Engineer: What surface does the binder cover? The target is an HTH cro/C1-type domain-containing protein from the Terrabacteria group, and the binder is an antibody Fv, numbered sequentially along each chain.

Target: MFWGVGKKRSKVGKLIDRMGYTQEDLAKASKVSRNTVSKICSDPDYLPSGSVIKKIMKAIRKIDEGAKTEDYFDI

Starting design: VH: EVTLKESGPALVKPTQTLTLTCTFSGFSSPASILRIGWIRQPPGKALEWLANINVWDVEYYNPSLKNRLTISKDTSKNQVVLTMTNMDPVDTATYYCARLPRYLIKVWGQGTMVTVSS VL: DIQMTQSPSSLSASVGDRVTITCLASEDIDNKLAWYQQKPGKAPKLLIYAADTLESGVPSRFSGSGSGTDYTLTISSLQPEDFATYYCQQTYSSSITFGGGTKVEIK

Predicted complex (target, then binder):
């Protein structure tokens, strides 16, 4: 969670919110830690490691089948 | 709009295993993204959540009952199945299937009464 | 687990009365709170989510308020069809918990 600043949602965060899922759901599904998933969902500027991105994108493609990495992570 | 229908036995003997099936229909979105769960209510008592399962087959269980519960999903049949082992008369309740986007219970089934007695 | 304490457990009121039901969470649930109405022999029905947002089709005499650990359901002018039991539920944690319920009886 981004301390002291108003809540921001990344594109990943917006997706799971719209589809009716939680950060806990995504953490368990992707096997990425709850803290890392929280950062991914709450900080649009956070770019995790390549292995974390791969795990997150695998879970995302279950609910957005055609998703590309650049749809959710800004590079 | 989702419709949920519970099915299973009305009467179960103590120690037997209860199997309940939730069949869902009437939606325009892919069924694979649904979160479906079970809540029960003993006669005259409060609601108690049992379990739910999501699109990733991640299972959530009430900690006090987790050793007795199994939830599974068959997307091809639009069904979610709850199994509860070692039934006891205190488990007599109405059992509800429900759709739970994020942990909010948006849609409830009509419920099915299960009586546990000899 | 997050414990939900609901009060009162029952109340009697007249048609037209203002009714207030409270729900206390054992920890801050960040407005992740729902209210359900249940009439005898029927499944519960969602009234309010996110503490203060009315579900579609719910009469405007129902309102929700509160924050942190303290939440309130208010019926501004009680109607005969509001005879029911009301439940709160935290939607914050995957370990879903409900309040004990409040039975509203109309005199």
């Amino acid at each position: 969670m981004f301390w002291g600043v108003g809540k921001k949602r990344s594109k990943v965060g917006k997706l799971i919110d719209r589809m009716g899922y939680t950060q806990e759901d995504l953490a368990k599904a992707s096997k990425v830690s709850r803290n890392t998933v929280s950062k991914i969902c709450s900080d649009p500027d956070y770019l995790p490691s390549g292995s974390v991105i791969k795990k997150i994108m695998k879970a995302i493609r279950k609910i957005d089948e055609g998703a590309k990495t650049e749809d959710y992570f800004d590079i | 709009e989702v419709t949920l229908k519970e099915s299973g036995p009305a009467l179960v003997k103590p120690t037997q295993t209860l199997t309940l099936t939730c069949t869902f229909s009437g939606f325009s979105s892919p069924a694979s993204i649904l979160r479906i769960g079970w809540i029960r209510q003993p006669p005259g008592k409060a609601l108690e959540w049992l379990a739910n399962i999501n699109v990733w087959d991640v299972e959530y269980y009430n900690p006090s009952l987790k050793n007795r519960l199994t939830i599974s999903k068959d997307t091809s049949k639009n069904q979610v199945v709850l199994t509860m082992t070692n039934m006891d008369p205190v488990d007599t309740a109405t059992y509800y299937c429900a759709r739970l986007p994020r942990y909010l219970i948006k849609v409830w089934g009509q419920g099915t009464m299960v009586t546990v007695s000899s | 687990d997050i414990q939900m304490t609901q009060s009162p457990s029952s109340l009697s009121a007249s048609v037209g009365d203002r009714v207030t039901i409270t729900c206390l969470a054992s920890e801050d649930i960040d407005n992740k709170l729902a209210w359900y109405q249940q009439k005898p022999g029927k499944a519960p029905k969602l009234l309010i989510y996110a503490a203060d947002t009315l579900e579609s089709g719910v009469p405007s005499r129902f309102s929700g308020s509160g924050s942190g650990t303290d939440y309130t359901l208010t019926i501004s002018s009680l109607q005969p069809e509001d005879f029911a039991t009301y439940y709160c539920q935290q939607t914050y944690s995957s370990s879903i918990t409900f309040g004990g319920g409040t039975k509203v009886e109309i005199k």

Analyst: It covers target D17 to A29, a loop with helix on either side, plus target A59, K62 and I63 on another helix. All structures and binding effects here are computed, and none has been tested experimentally.

Engineer: The first trial is heavy P101H, where the CDR-H3 proline only grazes target G20. Does it bind more poorly than the start, as my colleague thinks?

Analyst: No, it is predicted to bind more strongly. Histidine rests against target G20, and probably covers this loop better because glycine has no side chain to obstruct it. This becomes the baseline, the best design so far, on which further replacements are made.

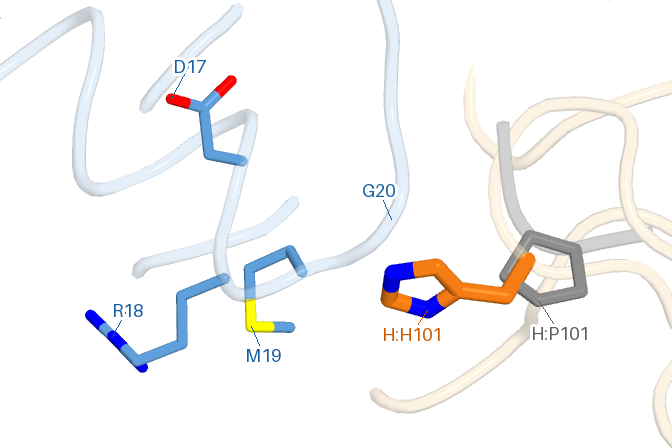
Heavy P101H beside target D17, R18, M19 and G20, with the old side chain gray, the new one orange and target residues blue. In every panel, a dashed line is a polar contact in that particular model; the discussion ignores those that don't recur across predictions.

Engineer: Light S94, in CDR-L3, hydrogen-bonds to target E24. What's the likely effect of light S94R?

Analyst: Likely a large loss in binding. Arginine forms a salt bridge with target E24 but sits near the positive target K28. The binder shifts, and heavy Y103 loses its hydrogen bonds to target T22 and E24. Repulsion and bulk seem to outweigh the new charge pair.

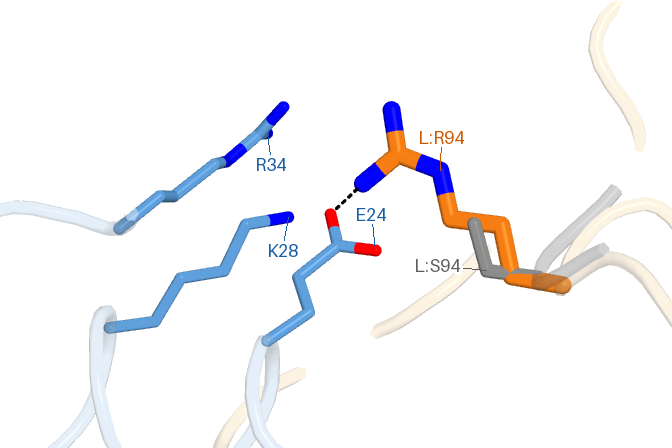
Light S94R with target E24, K28 and R34.

Engineer: Heavy Y60, in CDR-H2, lies against target E24 and D25 and hydrogen-bonds to the latter. I'm worried heavy Y60F might wreck binding. Should I be?

Analyst: Yes, to a degree: binding is predicted to worsen. The ring contacts target E24 and K28, but phenylalanine has no hydroxyl to offer target D25, which probably explains the loss.

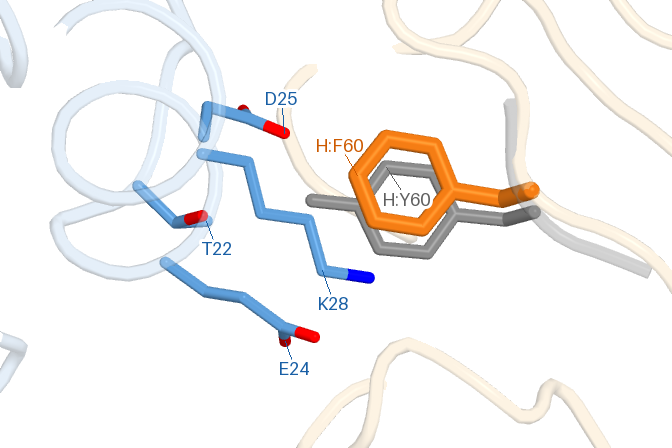
Heavy Y60F with target T22, E24, D25 and K28.

Engineer: Heavy N54, also in CDR-H2, touches target Y21 and hydrogen-bonds to target D25. Would heavy N54H be worth keeping?

Analyst: No, predicted binding declines sharply. Histidine keeps both interactions and also presses against target D25, so the contacts don't explain it. The larger ring may fit awkwardly.

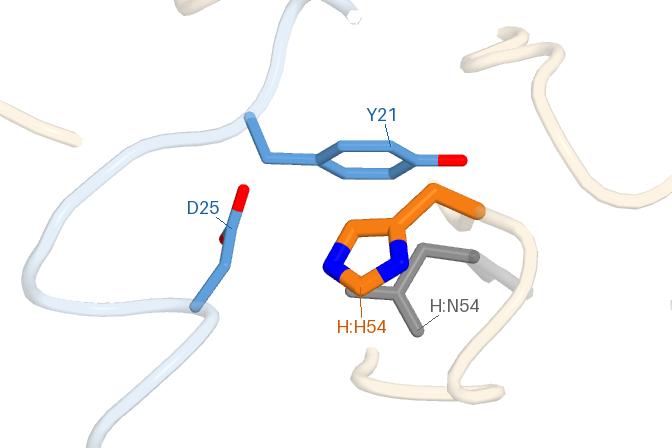
Heavy N54H with target Y21 and D25.

Engineer: Heavy L34, in CDR-H1, only brushes target M19 and Y21. Does heavy L34G bring stronger binding than the baseline?

Analyst: Yes, much stronger binding is predicted. Glycine itself hardly meets target Y21, but heavy A31 gains a backbone hydrogen bond to that tyrosine and contact with target I63. Heavy V55 reaches target K62, while heavy W56 loses contact with target L26. Removing the side chain may let the loop settle closer. The baseline now carries heavy P101H and L34G.

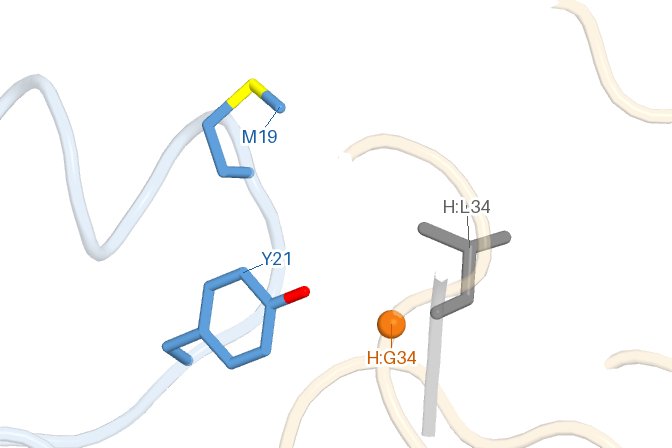
Heavy L34G with target M19 and Y21.

Engineer: What happens to binding when that glycine, just skimming target Y21, is replaced in heavy G34Y?

Analyst: It probably deteriorates badly. Tyrosine also makes little contact with target Y21, so direct contacts offer no explanation. Since glycine beats both leucine and tyrosine, I infer that the loop needs its small size or backbone freedom.

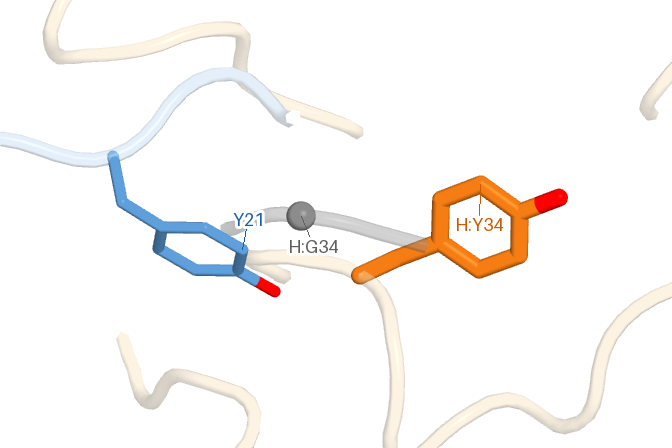
Heavy G34Y with target Y21.

Engineer: In this baseline, heavy H101 touches target G20 and hydrogen-bonds to the backbone of target D17. My colleague expects heavy H101P to bind more poorly. Do you agree?

Analyst: Yes, the prediction supports your colleague. Proline still meets target G20 but cannot donate the hydrogen bond. Heavy N54 also loses contact with target Y21, and heavy R102 with target T22. Histidine wins with either leucine or glycine at heavy 34, suggesting a better fit against the target loop.

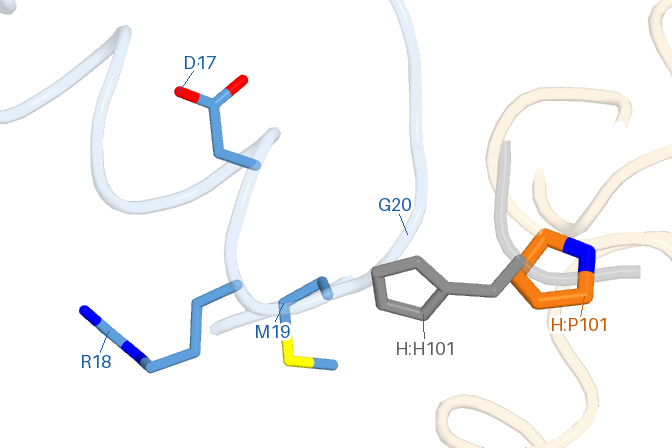
Heavy H101P with target D17, R18, M19 and G20.

Engineer: Heavy S32, in CDR-H1, makes glancing contact with target M19. What's the likely effect of heavy S32L?

Analyst: Likely no real change, so the baseline keeps serine. Leucine also just grazes target M19, and presumably buries too little surface for its hydrophobicity to help.

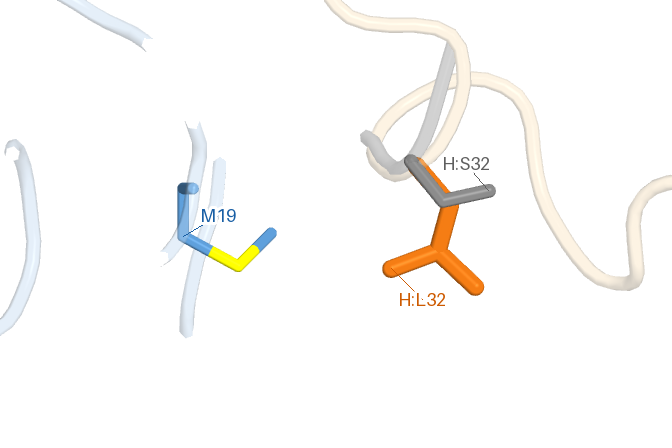
Heavy S32L with target M19.

Engineer: Light D30, in CDR-L1, has no lasting contact with the target. Should I worry that light D30W might wreck binding?

Analyst: No, it is predicted to leave binding about level. Tryptophan finds no stable contact either, so this position appears to lie outside the interface. The baseline stays.

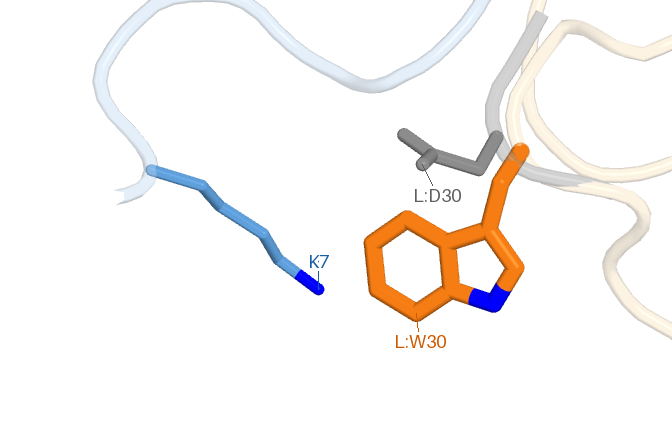
Light D30W with target K7.

Engineer: Would heavy N54G be worth keeping? The asparagine still sits against target Y21 and hydrogen-bonds to target D25.

Analyst: No, computed binding falls steeply. Glycine loses both interactions. Heavy A31 also parts from target I63 and heavy V55 from target K62, though heavy W56 gains target L26. With histidine also faring poorly, the site seems to need a hydrogen-bond donor of asparagine's size.

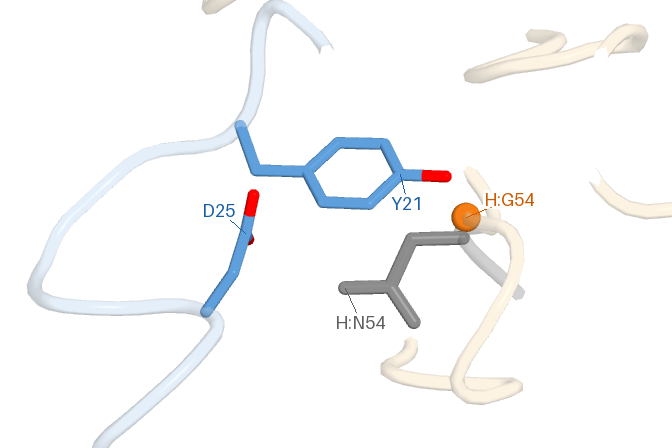
Heavy N54G with target Y21 and D25.

Engineer: Heavy Y60 now contacts target E24 and K28 and hydrogen-bonds to both the side chain and backbone of target D25. Does heavy Y60S bring stronger binding?

Analyst: No, modelled binding weakens greatly. Serine has a hydroxyl but is apparently too short to hold on to the target. Light S94 loses its hydrogen bond to target E24 and heavy V55 its contact with target K62, while heavy W56 picks up target L26.

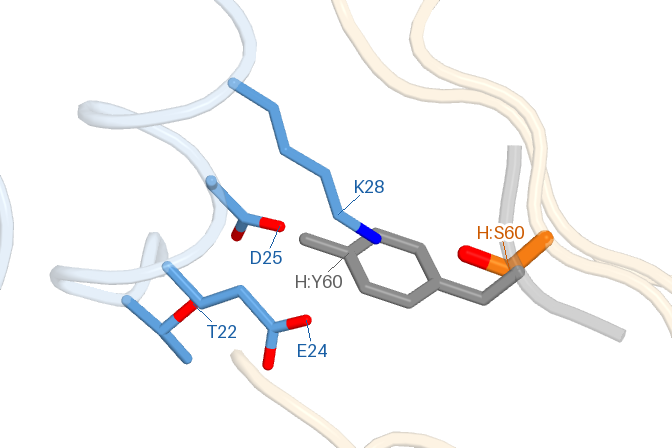
Heavy Y60S with target T22, E24, D25 and K28.

Engineer: What happens with heavy Y60H, replacing the same tyrosine against target E24, D25 and K28?

Analyst: Binding probably deteriorates severely. Histidine hydrogen-bonds to the side chain of target D25, but the backbone bond and ring packing disappear. Among other changes, heavy V58 leaves target A29 and heavy Y103 loses its bond to target T22. Taken together, the replacements here suggest that tyrosine's ring, hydroxyl and reach all matter.

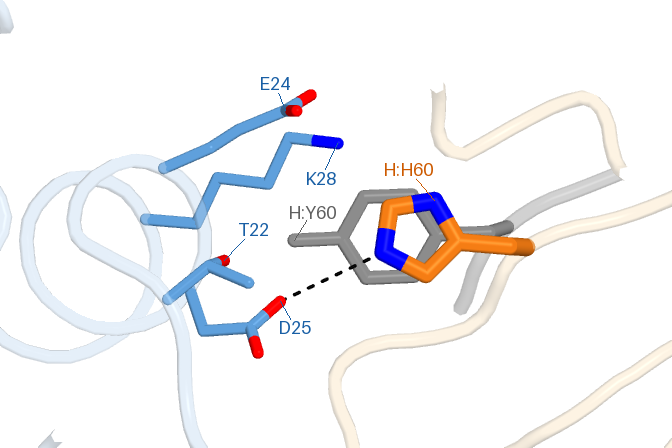
Heavy Y60H with target T22, E24, D25 and K28.

Engineer: Heavy W56, in CDR-H2, nestles among target Y21, D25, A29, A59, K62 and I63, hydrogen-bonding to the backbone of target A59. Is heavy W56L a poorer binder, as my colleague thinks?

Analyst: Yes, weaker binding is predicted. Leucine keeps most of the packing but loses both interactions with target A59. Heavy D57 gains a salt bridge to target K62 and heavy V58 touches target D25, apparently without making up the difference.

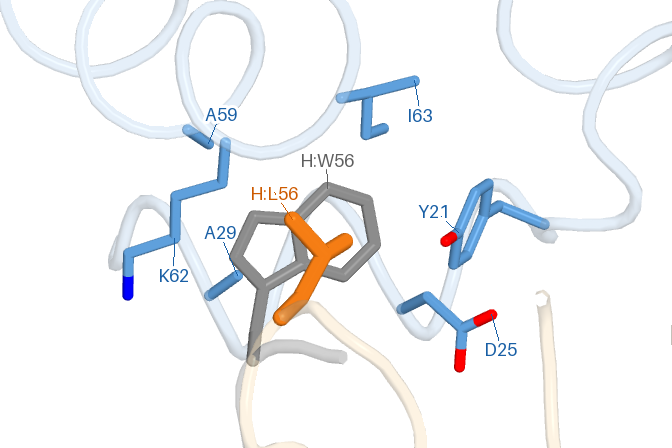
Heavy W56L with target Y21, D25, A29, A59, K62 and I63.

Engineer: What's the likely effect of heavy W56F, in that same pocket?

Analyst: Likely a loss in binding. Phenylalanine touches the same target residues but lacks the indole NH that bonds to target A59, and heavy V55 slips off target K62. An aromatic ring alone seems an incomplete substitute.

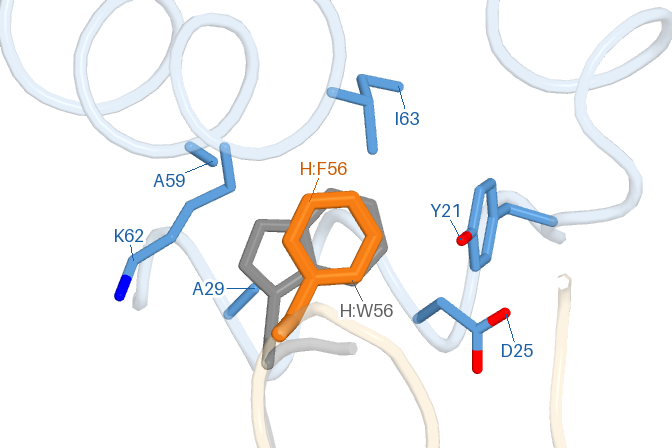
Heavy W56F with target Y21, D25, A29, A59, K62 and I63.

Engineer: Heavy W56D puts aspartate in place of that pocket tryptophan. Should I be worried?

Analyst: Yes, binding is predicted to worsen drastically. No reliable bound arrangement emerges, so I can't describe its contacts. A short, negative side chain would plausibly leave the largely nonpolar pocket unfilled and repel target D25.

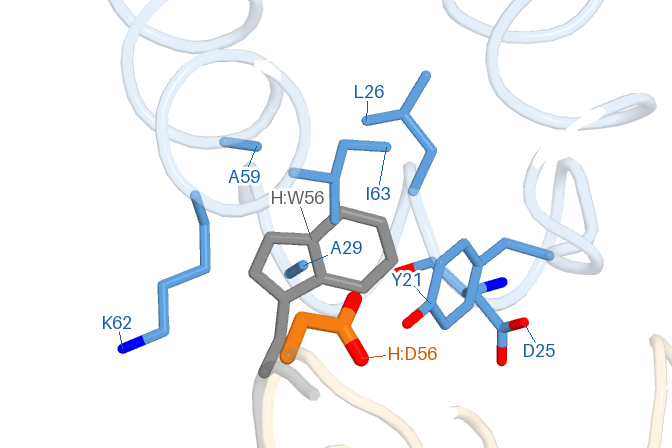
Heavy W56D, laid onto the baseline's pose, with target Y21, D25, L26, A29, A59, K62 and I63.

Engineer: Heavy R102, in CDR-H3, forms a salt bridge with target D17, touches target G20 and T22, and hydrogen-bonds backbone to backbone with that glycine. Would heavy R102S be worth keeping?

Analyst: Yes, predicted binding improves, and it joins the baseline. Serine retains only the backbone bond, so the contacts don't account for the gain. Perhaps the salt bridge fails to repay the cost of ordering and desolvating a long, charged side chain.

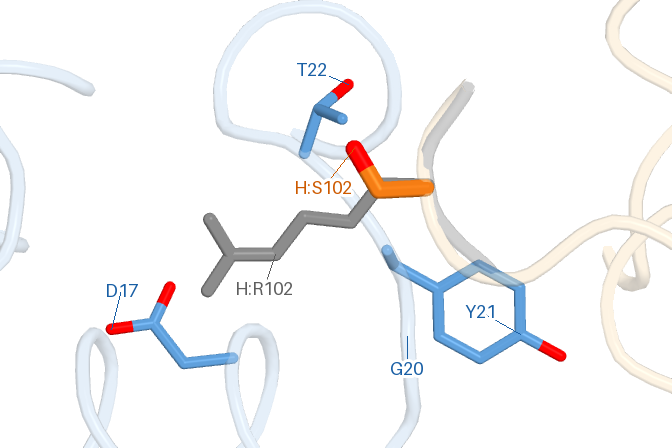
Heavy R102S with target D17, G20, Y21 and T22.

Engineer: Which design is best overall?

Analyst: The one carrying heavy L34G, P101H and R102S. It is predicted to bind far better than the start, and its interface is modelled with confidence.

Final design: VH: EVTLKESGPALVKPTQTLTLTCTFSGFSSPASIGRIGWIRQPPGKALEWLANINVWDVEYYNPSLKNRLTISKDTSKNQVVLTMTNMDPVDTATYYCARLHSYLIKVWGQGTMVTVSS VL: DIQMTQSPSSLSASVGDRVTITCLASEDIDNKLAWYQQKPGKAPKLLIYAADTLESGVPSRFSGSGSGTDYTLTISSLQPEDFATYYCQQTYSSSITFGGGTKVEIK

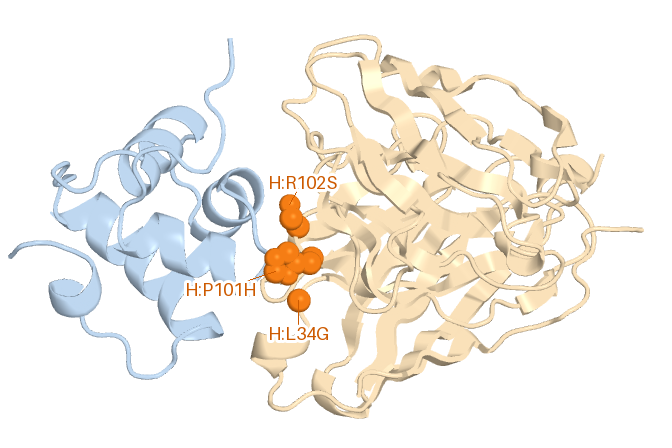
The whole final complex, with the target pale blue, the binder pale orange and side chains that differ from the start as orange spheres.

Engineer: So what does this target want from a binder?

Analyst: The predictions favor a core built on CDR-H2. Heavy W56 fills the pocket and bonds to the backbone of target A59, with heavy V55 and V58 adding nonpolar contact alongside. Target D25 takes hydrogen bonds from compact heavy N54 and long, aromatic heavy Y60, plus a salt bridge from heavy R35. Target E24 takes hydroxyls from heavy Y103 and light S94. The roles of heavy R35, V55, V58 and Y103 rest on modelled contacts alone.

Around the target loop, they favor glycine at heavy 34, whose backbone bonds to target Y21 in the final design, histidine over proline at heavy 101, and serine over arginine at heavy 102. Extra bulk at heavy 32 or light 30 brings no computed benefit. They argue against bulk at heavy 34, arginine at light 94, and swapping out heavy N54, Y60 or W56, particularly shortening the tyrosine to serine or histidine or putting an acid in the tryptophan's pocket.